Nanobody design against a Streptomycetaceae acyl carrier protein

A serine at the start of a helix is the landmark of this site. The target is an acyl carrier protein from Streptomycetaceae, and in this family the serine of the Asp-Ser-Leu motif carries the phosphopantetheine arm. The binder is a 125-residue nanobody. All structures and binding effects described here come from computation, and none has been measured at the bench.

Target sequence: MSATRSGVELSPERKAQVKEIVCEVLEVDPAEVLDSTLFIEELDADSLRTIEMLAGLERTLGIDLAEAPIEGMVNLDGVYAVVAESEAK

Starting nanobody: QVQLVETGGGLVQAGGSLRLSCAASGRPFSRLVMAWFRQAPGTEREFVALILEGLLTHYADSVKGRFVISRDNDKNMAYLQMNSLKSEDTAIYYCGAVGLSDFTPLSEGLYEWYWGQGTQVTVSS

Backbone model:
């Protein structure tokens, strides 16, 4: 007997893809970014960078992020959660 | 295919306010980045403001603090509230739109954007 769980956590491979996209948009070295590194306070991101990030993720991953909840997208952990929730739908 | 129609332009005295409206049709409104650009005679069209949703907005430095972009997805409308208007704000104002997946940095060009016909804003001394 095995319960099928709703996947709200991305695989390590998927997280790597997401991180690569985000770091390309933010023009930062992925090796210098932790999953907890704050985009605004530590990487000087703004709303325009957030929209660019969503566009890049949507384009590359083929998912719909136009109405994504943005309040938690303050670091990579938050982005992973939004992508995982979008893909689970 | 997206069609955009601007309204609300006109003549206003310096220091005054004006609200522009943009009606969108065609694609689902919620999947569009909506924006305002403007063009004065003898200049290139310049970015004013853009919005995807809620607090995801961006403004040109020259209008920050004076202009507010907003949208009403139920009515397929975008708005530009212009306050503290100056003579240098005189221009034809264009509503623009692009699908989120087609959005690229503004410095890289405005590929796949849809445009309205524009509305004149004239700010007198």
């Amino acid at each position: 007997m095995s319960a099928t769980r709703s996947g709200v956590e991305l695989s390590p491979e998927r997280k790597a893809q997401v991180k690569e996209i985000v770091c390309e948009v933010l023009e930062v070295d992925p090796a210098e970014v932790l999953d907890s590194t704050l985009f605004i306070e530590e990487l000087d991101a703004d709303s325009l960078r957030t929209i660019e990030m969503l566009a890049g993720l949507e384009r590359t991953l083929g998912i719909d992020l136009a109405e994504a909840p943005i309040e938690g997208m303050v670091n990579l952990d938050g982005v992973y959660a939004v992508v995982a929730e979008s893909e689970a739908k | 295919q997206v069609q955009l129609v601007e309204t609300g332009g006109g003549l206003v005295q310096a220091g005054g306010s004006l609200r522009l409206s943009c009606a969108a049709s065609g694609r689902p409104f919620s999947r569009l980045v909506m924006a305002w650009f403007r063009q004065a005679p003898g200049t290139e069209r310049e970015f004013v403001a853009l919005i995807l949703e809620g607090l995801l907005t961006h403004y040109a430095d020259s209008v920050k603090g004076r202009f507010v972009i907003s949208r009403d997805n139920d009515k397929n409308m975008a708005y530009l509230q212009m306050n503290s208007l100056k003579s240098e704000d005189t221009a034809i104002y264009y509503c623009g739109a692009v699908g989120l997946s087609d959005f690229t940095p503004l410095s890289e060009g405005l590929y796949e954007w849809y445009w309205g016909q524009g509305t004149q804003v004239t700010v007198s001394s």

Residues are numbered sequentially along each chain, not by an antibody scheme. The site runs from that serine, S47, along a helix to R59 and into a loop spanning D64 to I70. In the starting model, the binder's CDR2 covers the serine end of the helix, CDR3 lies along its middle and far end, and CDR1 meets the acidic residues in and near the loop. Each step mutates the best design so far and is compared with it.

1. With L55→N in CDR2, the predicted interface is far worse than that of the starting design. The binder's L55 makes a backbone hydrogen bond to target S47, whereas the asparagine variant cannot be placed on the target with any confidence. Asparagine has the same backbone groups, so the contacts do not explain the result. A small polar side chain here may change how the loop sits.

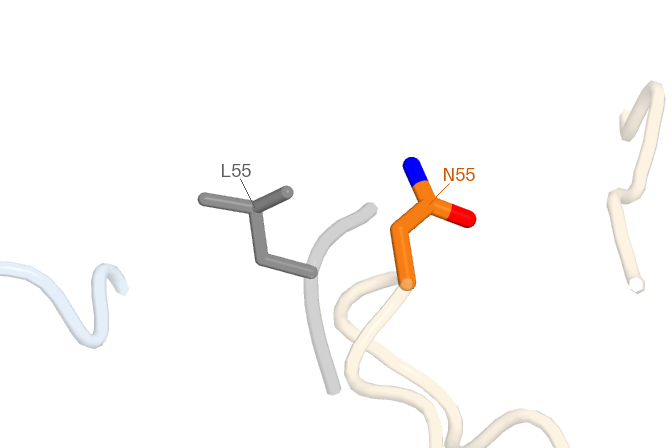
L55→N is laid onto the earlier design's pose with no target residue near enough to draw, the old side chain in gray and the new in orange (target residues, where drawn, are blue). These views use one predicted model apiece and draw its polar contacts as dashes; the text goes by what most predictions agree on, which may be fewer bonds.

2. I'd call L55→R/L56→K, both in CDR2, a heavy loss for predicted binding. The binder's L56 originally rests against target S47, T50, I51 and I70, a largely nonpolar patch between helix and loop. The variant adopts another pose, with K56 against target D64 and A66 and R55 holding no lasting contact. Two long, charged side chains probably suit that patch poorly, even on an acidic target, though their separate effects are unknown.

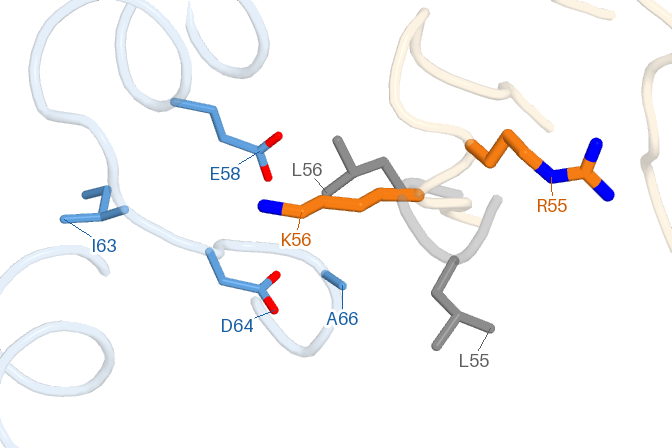
L55→R/L56→K is shown near target E58, I63, D64 and A66, with the old binder laid onto the new pose.

3. D102→E in CDR3 is expected to leave the binder holding the target about as tightly as before. The aspartate only grazes target R59, and the glutamate has no persistent contact. The extra reach yields no salt bridge, which suggests that this side chain is peripheral. The starting design stays in place.

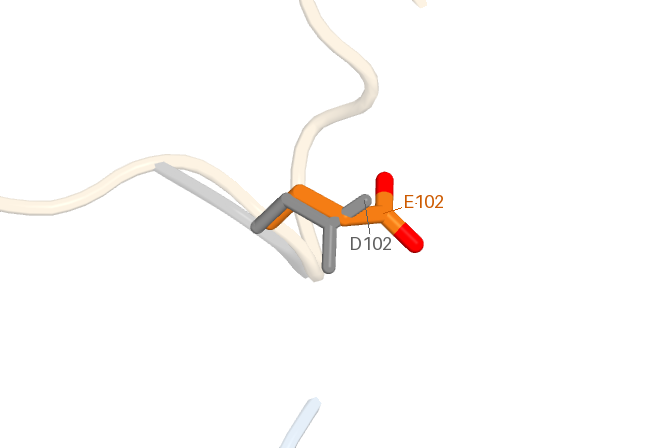
D102→E is shown with no target residue near enough to draw.

4. Computationally, the binder carrying L100→Y in CDR3 compares very unfavorably with the best design so far. The leucine sits among target L54, A55, E58 and A66, where the helix meets the loop. With tyrosine, no reliable pose emerges. The likely reason is that a space suited to a compact, branched side chain cannot take a long, rigid aromatic one.

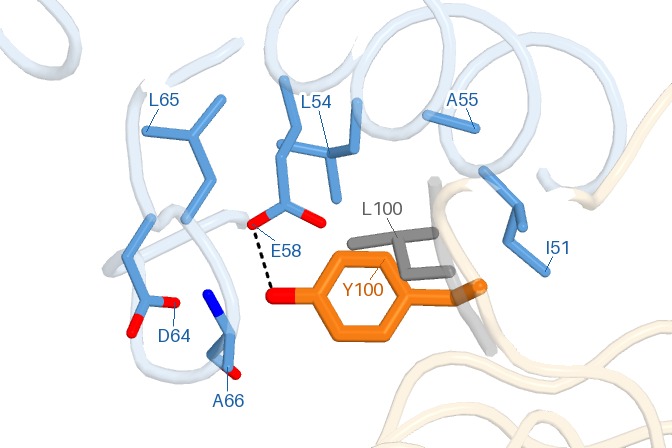
L100→Y is shown with target I51, L54, A55, E58, D64, L65 and A66.

5. L100→F/F103→V, both in CDR3, is a large predicted regression. The binder's F103 normally spreads over target L48, I51, E52 and A55, while its backbone bonds to R59. In the variant the pose changes: V103 has no stable contact, and F100 lies against target G56 and R59, away from the leucine's seat. This fits the idea that an aromatic ring is too bulky at binder position 100, but the smaller side chain at 103 may share the blame.

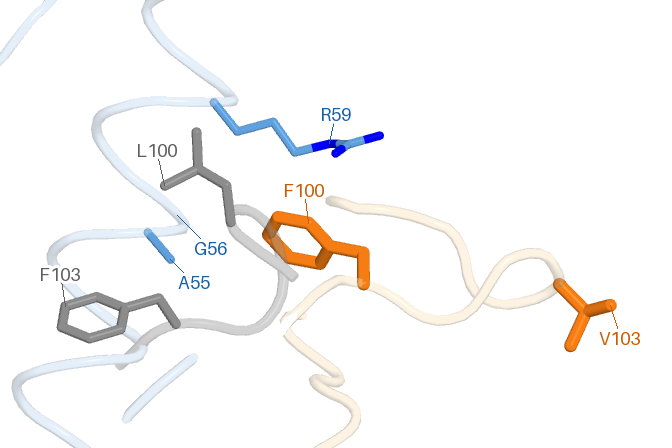
L100→F/F103→V is shown near target A55, G56 and R59, with the old binder laid onto the new pose.

6. For V33→A in CDR1, the modelled interface is worse than that of the best design so far. The valine only brushes target I51 and the alanine makes no regular contact, yet the binder takes a different pose. So faint a contact hardly accounts for that. The valine may support the neighboring binding loops.

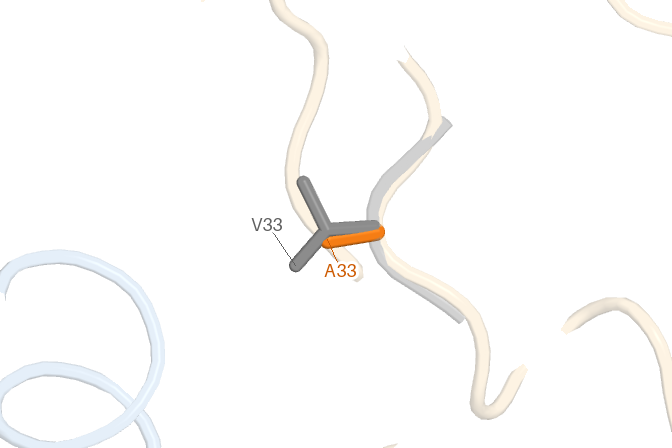
V33→A is shown with the old binder laid onto the new pose and no target residue near enough to draw.

7. I'd count L50→R in CDR2 as a major setback for predicted binding. The binder's L50 lies against target L48. Arginine keeps that contact and adds a salt bridge to target D46, but the pose shifts. Binder R31 picks up target E67 and the backbone of A68, and binder V33 settles against I51. Meanwhile binder L56 leaves target I51 and I70, and binder H58 leaves L48. The new contacts apparently do not repay the loss of that nonpolar packing.

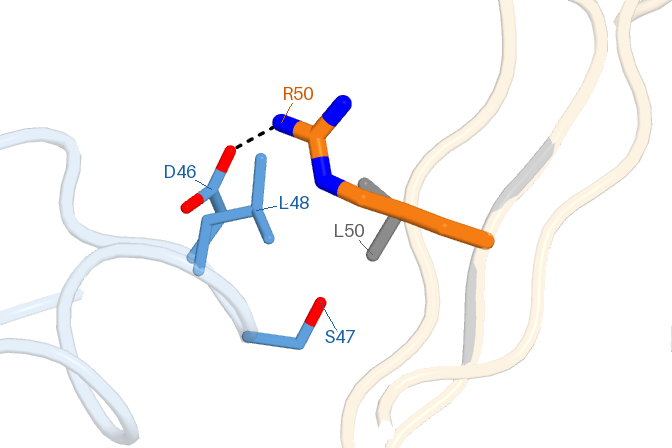
L50→R is shown near target D46, S47 and L48, with the old binder laid onto the new pose.

8. R31→K/Y111→N, in CDR1 and CDR3 respectively, probably leaves the binder gripping the target more tightly in the model. Binder R31 forms salt bridges with target E58 and D64, while lysine keeps only the one to D64 and leans on A66. Binder S101 also gains contact with target R59. Neither tyrosine nor asparagine at 111 touches the target consistently. Lysine's slimmer tip may fit better beside the loop, but an indirect effect from position 111 is also possible, so neither mutation can take the credit alone. Both are carried forward.

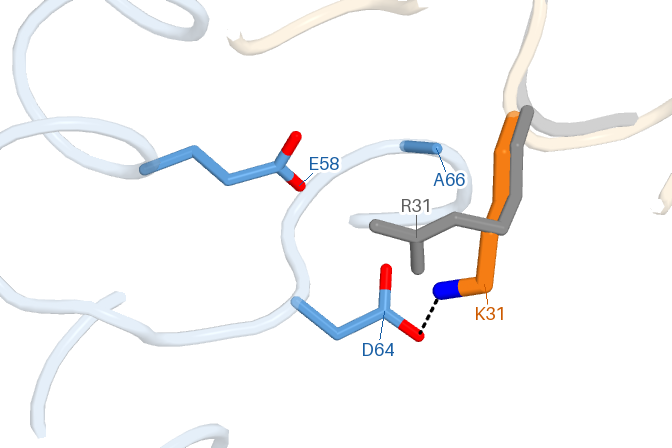
R31→K is shown with target E58, D64 and A66.

9. In the calculations, the binder with E53→Q in CDR2 compares favorably with the best design so far. The glutamate rests against target I70. Glutamine instead hydrogen bonds to the backbone of target A66 and A68 and lies against E67. Its amide can donate hydrogen bonds, which a charged glutamate cannot, and it removes a negative charge beside an acidic loop; both plausibly help. The backbone bond from binder L55 to target S47 disappears, so that bond seems dispensable. Q53 is kept.

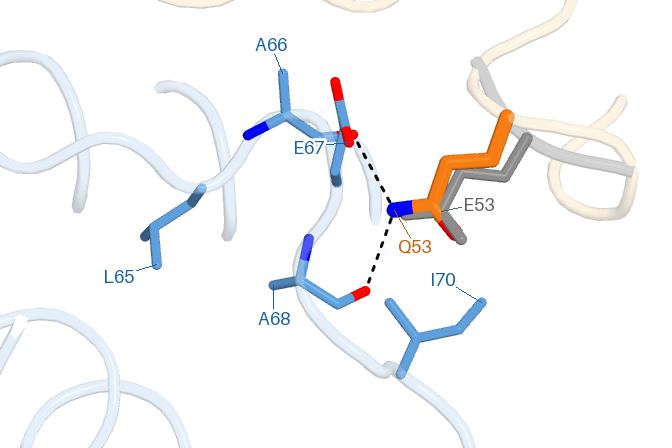
E53→Q is shown with target L65, A66, E67, A68 and I70.

10. T57→A in CDR2 brings essentially no predicted change. Threonine and alanine both make only glancing contact with target S47, so the threonine's hydroxyl and branching seem to add little. The best design so far keeps T57.

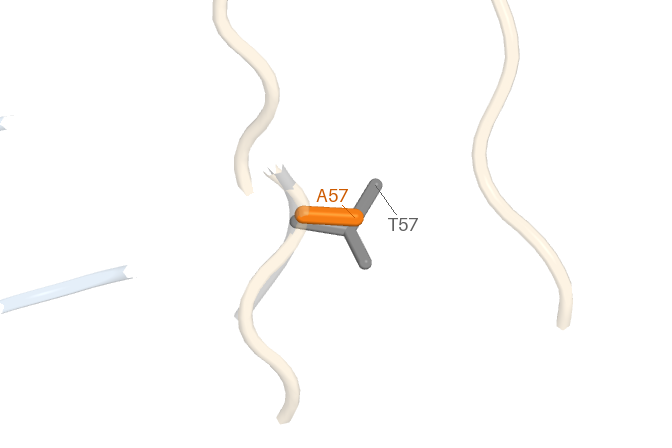
T57→A is shown with no target residue near enough to draw.

11. With H58→L in CDR2, the computed interface falls below that of the best design so far. Leucine touches target L48 just as histidine does, and binder T57 gains a backbone hydrogen bond to target S47. However, binder L50 loses its own contact with L48. A more hydrophobic side chain is not automatically a better partner for that leucine: the flat histidine ring may leave room for two binder residues to share it.

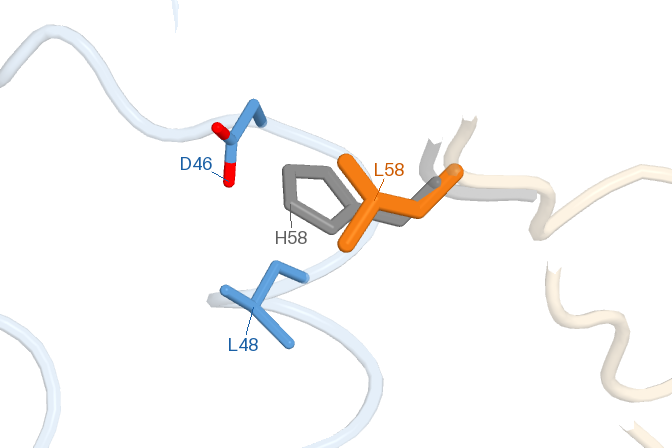
H58→L is shown with target D46 and L48.

12. I'd judge H58→I a loss for predicted binding. Isoleucine reaches both target S47 and L48, but binder L50 again lets go of L48, and binder L56 loses S47. Two branched aliphatic replacements now show the same weakness, supporting the inference that they displace their neighbors where histidine fits alongside them. H58 stays.

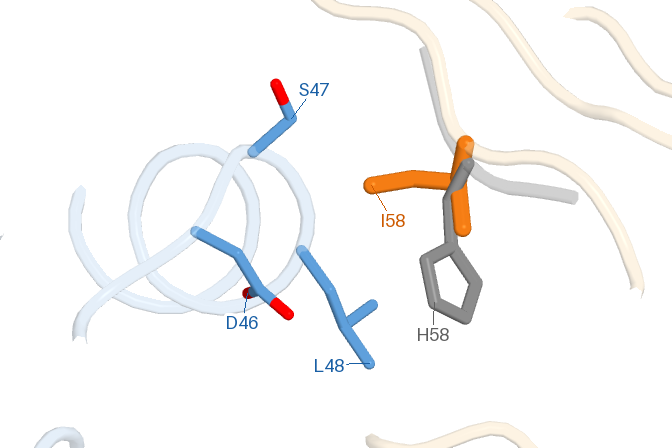
H58→I is shown with target D46, S47 and L48.

13. F103→V on its own is expected to leave the binder holding the target less tightly. Valine keeps target I51 and A55 and the backbone bond to R59, but cannot reach L48 or E52. The phenyl ring probably matters because it spans successive turns of the helix. The drop is smaller than in step 5, which suggests that L100→F added harm there, although the two steps start from different designs.

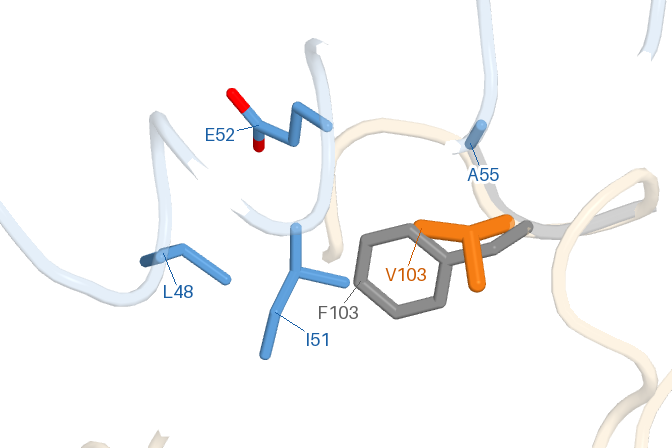
F103→V is shown with target L48, I51, E52 and A55.

14. Computationally, the binder carrying G54→P in CDR2 binds better than the best design so far. Neither residue has a sustained contact with the target, but nearby binder L52 gains one with target A66. Proline restricts the backbone where glycine leaves it flexible, so it may hold CDR2 in a shape that fits the site. P54 is carried forward.

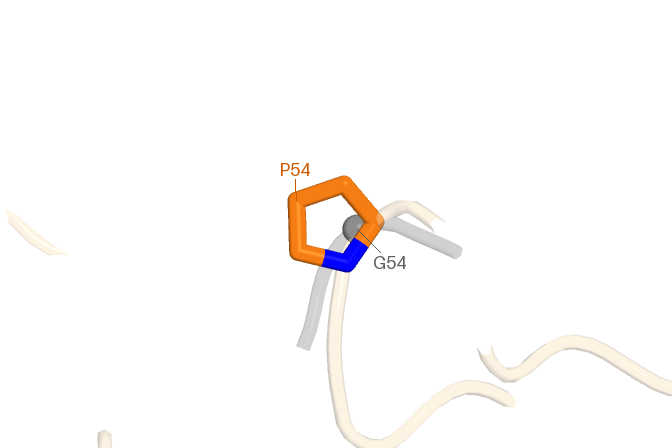
G54→P is shown with no target residue near enough to draw.

15. S101→G in CDR3 amounts to no real change in predicted binding. Glycine gives up the serine's packing against target E58 and R59 but retains the backbone hydrogen bonds to both. The main chain appears to do the useful work here. The design keeps S101.

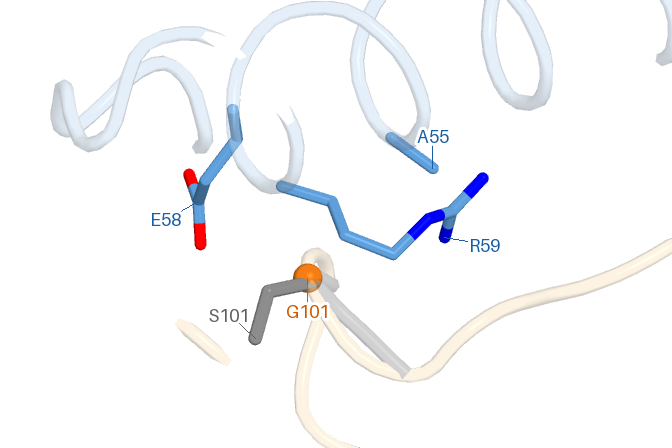
S101→G is shown with target A55, E58 and R59.

16. For S30→H in CDR1, the predicted interface is about equal to that of the best design so far. Histidine still lies against target E67 but lacks the serine's hydrogen bond to it. Elsewhere, binder P105 gains contact with target E52, and binder L100 loses target L65. These changes may offset one another, or the hydrogen bond may simply be worth little. S30 is retained.

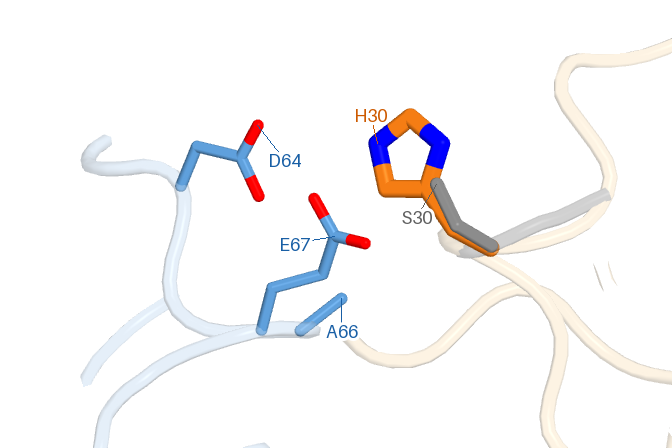
S30→H is shown with target D64, A66 and E67.

The best design overall comes from step 14 and carries R31→K/E53→Q/G54→P/Y111→N. Its predicted binding is far better than that of the starting nanobody, and its interface is modelled with confidence.

Final nanobody: QVQLVETGGGLVQAGGSLRLSCAASGRPFSKLVMAWFRQAPGTEREFVALILQPLLTHYADSVKGRFVISRDNDKNMAYLQMNSLKSEDTAIYYCGAVGLSDFTPLSEGLNEWYWGQGTQVTVSS

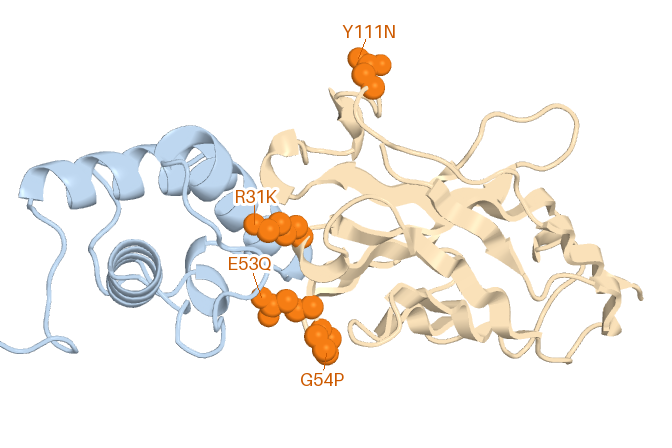
The whole final complex is shown with the target in pale blue, the binder in pale orange and the side chains that differ from the start as orange spheres.

The predictions favor a binder that covers the nonpolar face of the target helix with well-fitted side chains. That means a compact leucine at binder position 100, between target L54, A55 and the loop, and a broad aromatic at 103, across target L48, I51, E52 and A55. In CDR2, binder L50 and H58 share target L48, binder L52 bridges I51 and A66, and binder L56 covers S47, T50, I51 and I70. Binder V33 and L55 are worth keeping despite their scant direct contact.

At the target loop, the models favor a neutral hydrogen-bond donor at binder position 53 for the backbone of A66 and A68, with a proline next to it at 54. The best design also sets K31 against target D64, though lysine was only tested together with N111. The backbone at binder positions 101 and 103 engages target E58 and R59, while positions 30, 57, 101 and 102 each tolerate the one substitution tried.

The predictions argue against aromatics at binder position 100, smaller side chains at 33 or 103, branched aliphatics at 58, and polar or charged replacements for the leucines at 50, 55 and 56, the last tested only in a pair. Acidic as this target is, they do not favor adding a salt bridge at the expense of packing on its helix.